# Side-chain changes in a minibinder against N-acetylglutamate synthase

The target is N-acetylglutamate synthase from Actinomycetota, possibly a single domain of it.

Target sequence: MDGRRFRAVQDTVGGEVGTETEFTYHEHDGEVWAEYGGGGVRRGFLVGTREGDRLDFRYSQLNTAGETSSGHCVTVVTTLPDGRIRLDETWEWESRPGSGTSAIEEPPHADRATRAE

Starting binder: SERSRALAEIFRLARSIRARTLSLQRSGKLSASDAEEYRRLNRQAFRIMKGRGAYGLYEEQYRELKALLPEMRALLRRLDERIRRAQ

Predicted complex (target, then binder):
Amino acid sequence: MDGRRFRAVQDTVGGEVGTETEFTYHEHDGEVWAEYGGGGVRRGFLVGTREGDRLDFRYSQLNTAGETSSGHCVTVVTTLPDGRIRLDETWEWESRPGSGTSAIEEPPHADRATRAE
Amino acid sequence: SERSRALAEIFRLARSIRARTLSLQRSGKLSASDAEEYRRLNRQAFRIMKGRGAYGLYEEQYRELKALLPEMRALLRRLDERIRRAQ
Repeated sequence: MDGRRFRAVQDTVGGEVGTETEFTYHEHDGEVWAEYGGGGVRRGFLVGTREGDRLDFRYSQLNTAGETSSGHCVTVVTTLPDGRIRLDETWEWESRPGSGTSAIEEPPHADRATRAE
Repeated sequence: SERSRALAEIFRLARSIRARTLSLQRSGKLSASDAEEYRRLNRQAFRIMKGRGAYGLYEEQYRELKALLPEMRALLRRLDERIRRAQ
């Protein structure tokens, strides 16, 4: 999944990620990291590990109100029939109360074309 | 595999529940009890998925996630009814 880009498929409940948030994932020898931003997130970063189709990572982010938050996420990696990847996430904040689920997917090819500028 | 299909079902239900929860929240019609049930189910899902270890432990965690299915289906039905009533 190295160098691949994702967007949230829905806004989150109890989170800061939304449909405008974009992720760039990197992967090397079972190490995973990503940068993300957009929507309610100004700066986001995650780092962790991959074992098969399971990701396990910690994330830290700065929101649009200038607040920092951090948490733990466990993710299932799915290849969709058209070859795009979906990441199904279950997560818990560590810096505050709360947990949730989310999904991010590679955007359809047409959506990726609008970012070529 | 049976495990992969069950995980796919769990996350499919989670996506469907989240969509309904967002819709009701935005219309001001998400009840406090449904919101608490949604948070409780998410907390349980994370606790189970966070676990890892020997091969047998993964299978036990999978069974625990699958035991959530009836509760997730029940919440989805209640939220769908709430949305229909709000139309």

Nothing here is measured: every structure and every effect on binding is a model's prediction.

## The binder's helices and loop

Round 1 combines R15E, A19S and Y38H, and versus the starting binder it is predicted to bind better. Binder Arg15 forms a salt bridge with target Asp88 but sits near the like charge of target Arg86. Glu15 pairs with Arg86 instead, plausibly turning repulsion into attraction. Binder Ser19 only grazes target Gln10 and binder His38 rests on target Val13, as their predecessors do. No change can be credited alone, and all three pass into the parent sequence, the best design so far.

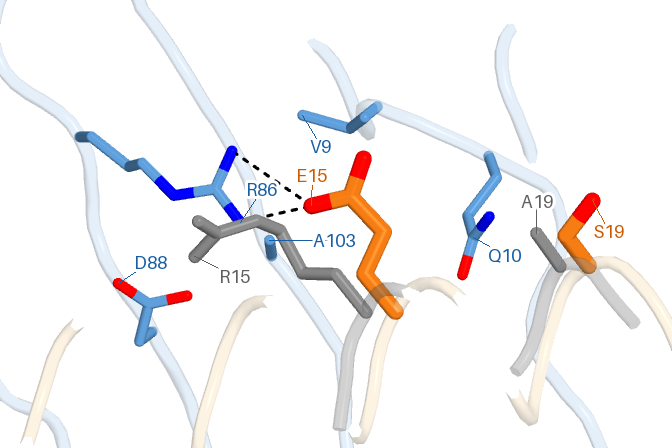
R15E and A19S near target Gln10, Arg86 and Asp88, with old side chains gray, new ones orange and target residues blue. Each close-up shows one of several predicted models, with close polar atoms joined by dashes; the text follows the consensus of the predictions, so the two can differ.

In round 2's A54P variant, the binder's predicted hold is stronger. Ala54, in the binder's loop, has no lasting target contact, whereas Pro54 lies against target Glu51 and shares a backbone hydrogen bond with target Asp53. Proline restricts the backbone and may set the loop in a shape that fits. It joins the parent sequence.

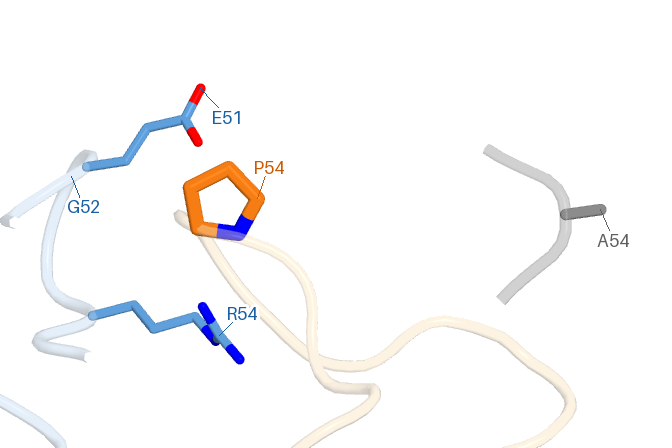
A54P near target Glu51, Gly52 and Arg54, with the old binder overlaid on the new pose.

Round 3 tries R82A in the binder's third helix: a probable large impairment. Neither side chain has a steady target contact, yet the binder shifts and its Met49 leaves target Thr90. The cause may be indirect, and Arg82 stays.

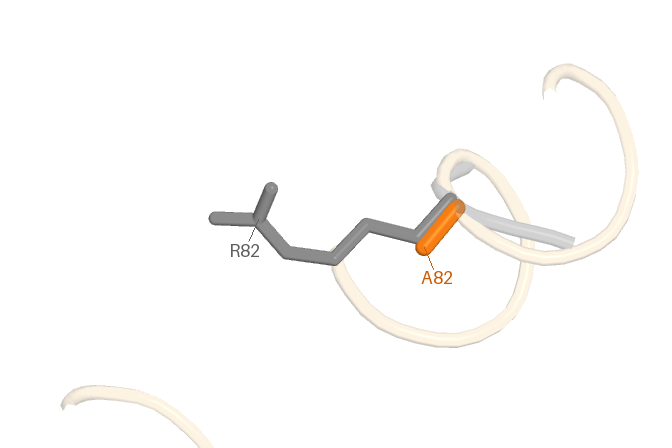
R82A, with the old binder overlaid on the new pose and no target residue nearby.

## The helical face on the target's strands

Round 4, with F11P, N42Q and R43E, gives a large loss of predicted affinity, and the model cannot place the binder reliably. In the parent sequence, Phe11 covers target Val76, Asp88 and Thr90, Asn42 meets target Ser99 and Gly100, and Arg43 also touches that serine. Proline removes the aromatic ring and tends to break helices, though any of these changes could contribute. None is kept.

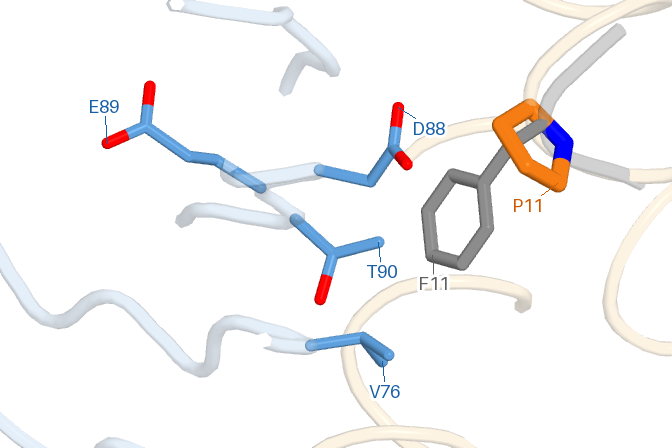
F11P overlaid on the earlier pose, near target Val76, Asp88 and Thr90.

Versus the parent sequence, round 5's F11V, N42G and F46D are predicted to bind far worse, with no dependable binding position. Binder Phe46 normally lies across target His72, Thr90, Trp91 and Glu92. Aspartate would bring a negative charge toward that glutamate, valine would cover less surface than Phe11, and glycine may loosen the second helix. The set is dropped.

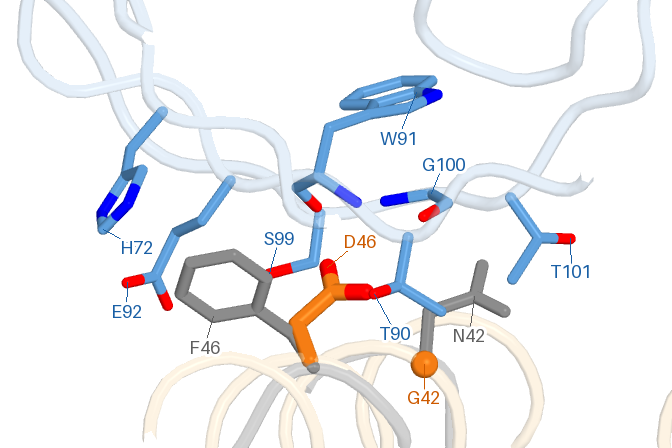
F46D and N42G overlaid on the earlier pose, near target His72, Thr90, Glu92 and Ser99.

In round 6's F11I, A14T and P54A variant, the modelled hold is far weaker and the placement uncertain. Binder Ala14 fits against target Thr101, where a branched threonine may be crowded. The binder also gives up its Phe11 ring and the proline favored in round 2. The parent sequence stands.

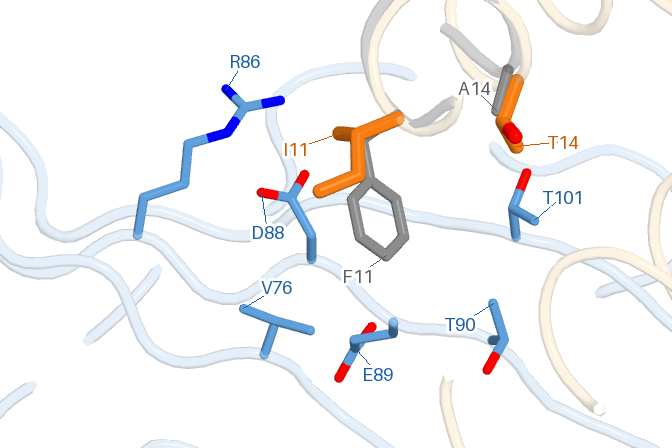
F11I and A14T overlaid on the earlier pose, near target Val76, Asp88, Thr90 and Thr101.

Round 7 brings A14N, N42H and R52E: a probable severe impairment, with no trustworthy complex. Larger side chains at binder positions 14 and 42 may not fit against target Thr101, Ser99 and Gly100. Binder Arg52 has a salt bridge with target Asp53, which glutamate would be expected to repel. All three are discarded.

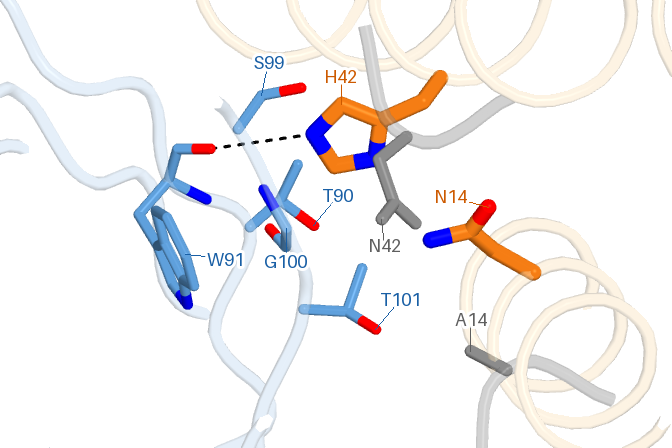
N42H and A14N near target Ser99, Gly100 and Thr101.

Round 8, R43K alone, yields a large loss of predicted affinity and no settled placement. Binder Arg43 leans on target Ser99, and lysine keeps its charge while losing the flat guanidinium group. That modest contact does not explain so large an effect. The parent sequence is unchanged.

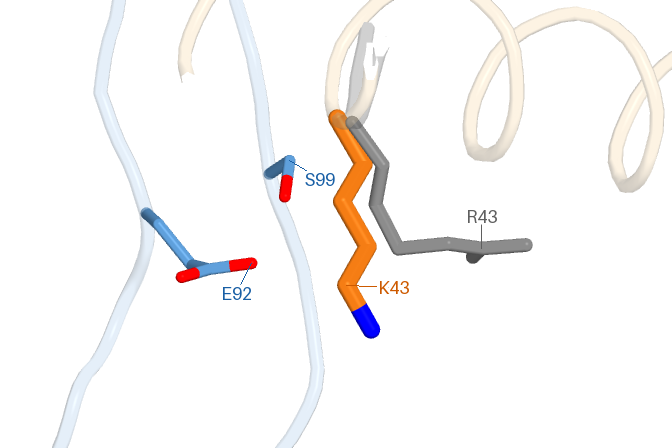
R43K overlaid on the earlier pose, near target Glu92 and Ser99.

Compared with the parent sequence, round 9's L7I, F11K and P54T are predicted to bind far worse, leaving the complex unresolved. Binder Leu7 has no regular target contact. Lys11, however, would put a charge beside the target's nonpolar Val76, and Thr54 would free the binder's loop from proline's restraint. None carries forward.

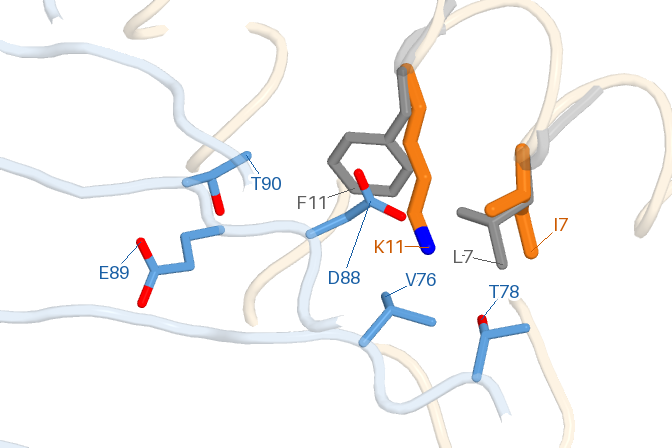
F11K and L7I overlaid on the earlier pose, near target Val76, Thr78, Asp88 and Thr90.

With A14V and E15Y in round 10, the computed hold is far weaker, and no reliable arrangement emerges. Valine may crowd target Thr101, while tyrosine cannot reproduce the salt bridge between binder Glu15 and target Arg86. Both are dropped.

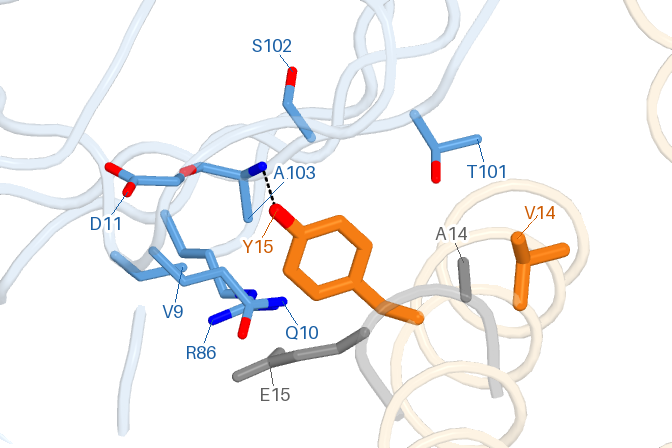
E15Y and A14V near target Gln10, Arg86 and Thr101.

Round 11 tests F11V, R18E and K50M: a probable large impairment. Binder Val11 no longer reaches target Val76. Binder Arg18 hydrogen-bonds to target Gln10 and Thr101, whereas Glu18 rests on target Thr12 and Val13 and bonds to the latter's backbone. Binder Met50 keeps target His72 and adds Val74, but loses a backbone hydrogen bond to target Arg54. The new contacts apparently do not make up for the old, and the parent sequence stands.

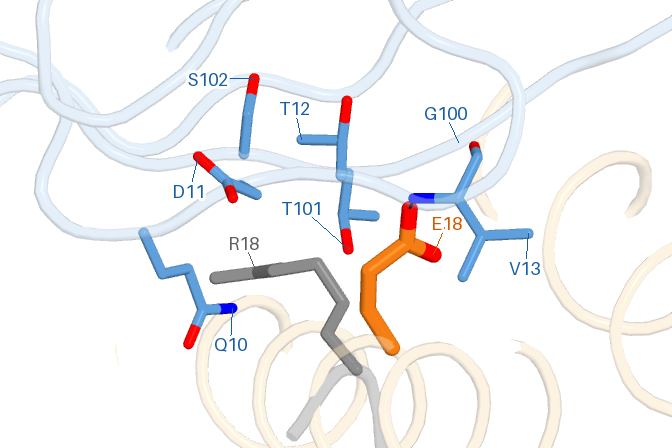
R18E near target Gln10, Thr12, Val13 and Thr101.

## The rim and positions beyond it

Round 12, pairing R43K with A67V, gives a gain in predicted affinity. Binder Lys43 only brushes target Glu92 and Ser99, and position 67, in the third helix, has no steady target contact before or after. Elsewhere, binder Arg52 gains hydrogen bonds to the backbone of target Asp53 and Thr75. Since R43K alone fares badly, A67V appears to make the difference in this setting, perhaps through packing within the binder. Both enter the parent sequence.

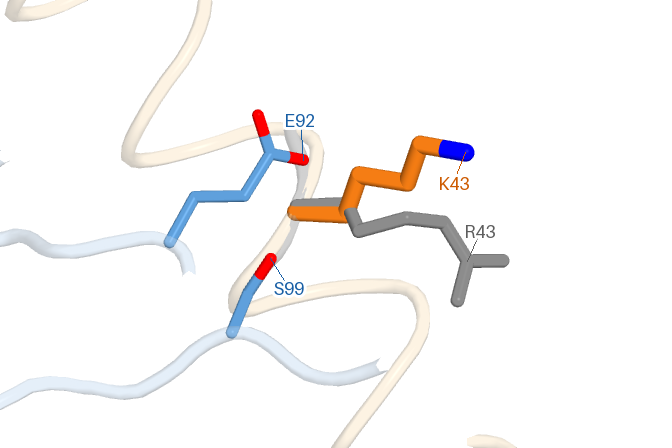
R43K near target Glu92 and Ser99.

Versus this parent sequence, round 13's R73K is predicted to bind about equally well. The change preserves charge at a third-helix position off the interface. Binder Arg18 picks up contact with target Val13 without evident benefit, and Arg73 is retained.

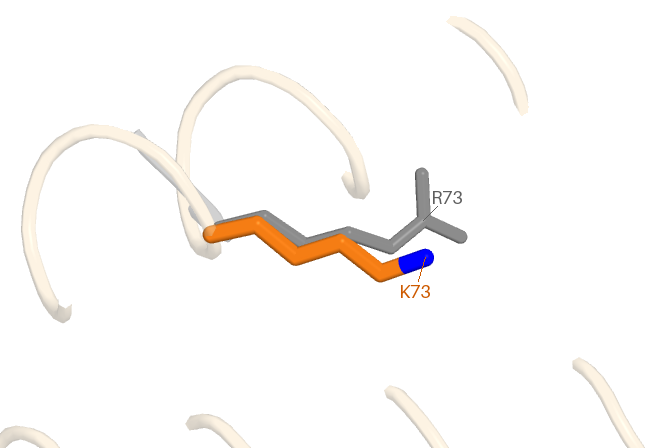
R73K, with no target residue nearby.

In round 14's S4A, R5A and I83V variant, the predicted hold is essentially unchanged. These positions lie near the binder's two ends, and neither the old nor the new side chains engage the target consistently. The changes are not kept.

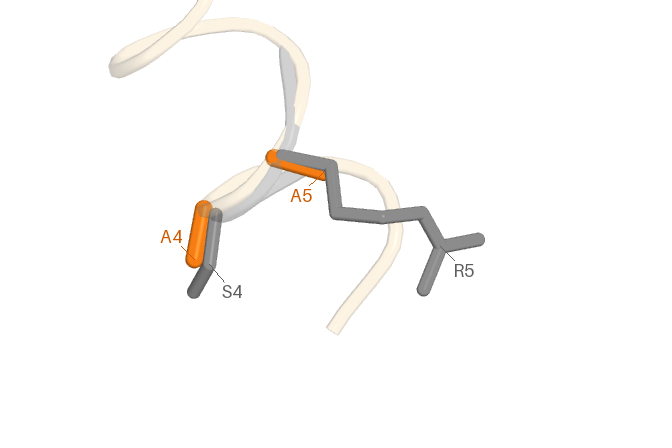
S4A and R5A, with no target residue nearby.

Round 15 introduces R12E in the binder's first helix: a probable large impairment. Neither residue contacts the target steadily, but the binder moves. Its Arg18 loses the hydrogen bond to target Gln10, and its Arg52 loses both the bond to target Asp53's backbone and its packing against target Arg54. The charge reversal presumably acts indirectly. Arg12 stays.

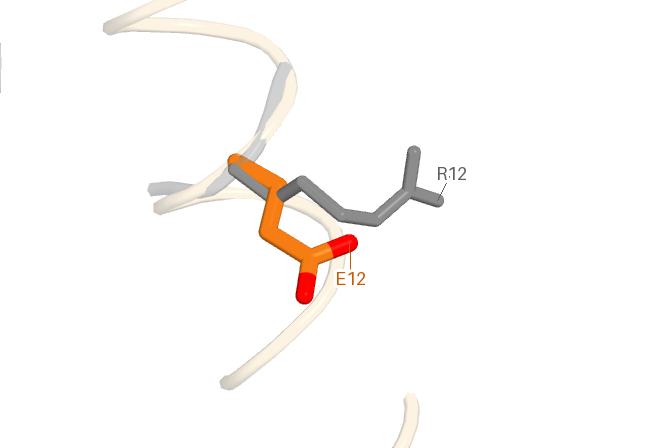
R12E, with the old binder overlaid on the new pose and no target residue nearby.

## The second helix and adjoining loop

Round 16, with D34L, H38F and R52S, produces a large loss of predicted affinity and no credible placement. Binder Asp34 is off the interface, and binder His38 touches target Val13. Serine is probably too short to replace binder Arg52's bonds to the backbone of target Asp53 and Thr75, though its effect is not isolated. The set is discarded.

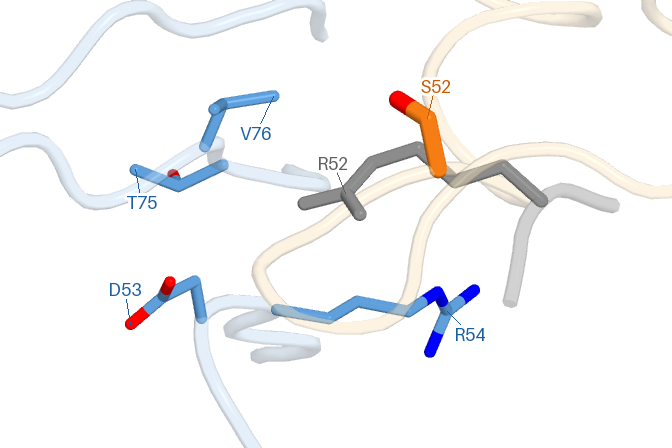
R52S overlaid on the earlier pose, near target Asp53, Arg54 and Thr75.

Against the parent sequence, round 17's F46E, M49Y and Y55F are predicted to bind far worse, and the binder's position becomes uncertain. Glutamate replaces binder Phe46's ring with a charge near target Glu92. Tyrosine may be too bulky where binder Met49 meets target Thr90, and binder Tyr55, which rests on target Gly52, loses its hydroxyl. None is adopted.

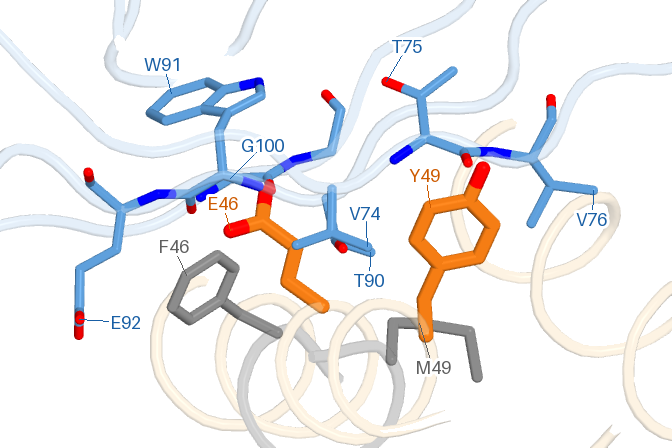
M49Y and F46E overlaid on the earlier pose, near target Val74, Thr90, Trp91 and Glu92.

## The whole interface

The best design comes from round 12 and carries R15E, A19S, Y38H, R43K, A54P and A67V. Its interface is modelled with confidence, and it is predicted to bind far better than the start.

Final binder: SERSRALAEIFRLAESIRSRTLSLQRSGKLSASDAEEHRRLNKQAFRIMKGRGPYGLYEEQYRELKVLLPEMRALLRRLDERIRRAQ

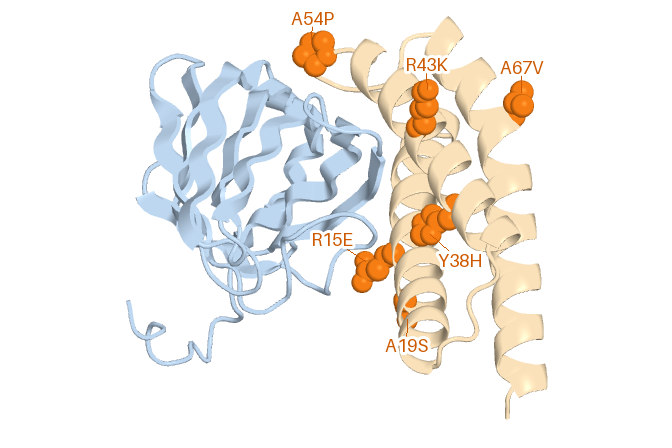
The final complex, with the target pale blue, the binder pale orange and side chains that differ from the start as orange spheres.

The predictions favor a binder that lays aromatic rings on the target's strands: Phe11 over target Val76, Asp88 and Thr90, and Phe46 over target His72 and Thr90 to Glu92. Nearby they favor the binder's small Ala14, compact Asn42 and flexible Met49, while its Thr21, Leu22 and His38 gather around target Val13. The preferred polar partners are Glu15 for target Arg86 and Arg18 for target Gln10 and Thr101. In the binder's loop, a long Arg52 and a rigid Pro54 suit the target's backbone around Asp53. Of these, only Pro54 is tested alone, so the rest are inferred from contacts and grouped changes.

The predictions disfavor variants that replace either phenylalanine, enlarge position 14, or remove Arg18 or Arg52. They also argue for care beyond the interface, where R12E and R82A each sharply weaken modelled binding, and even with a conservative change like R43K, whose outcome depends on what accompanies it.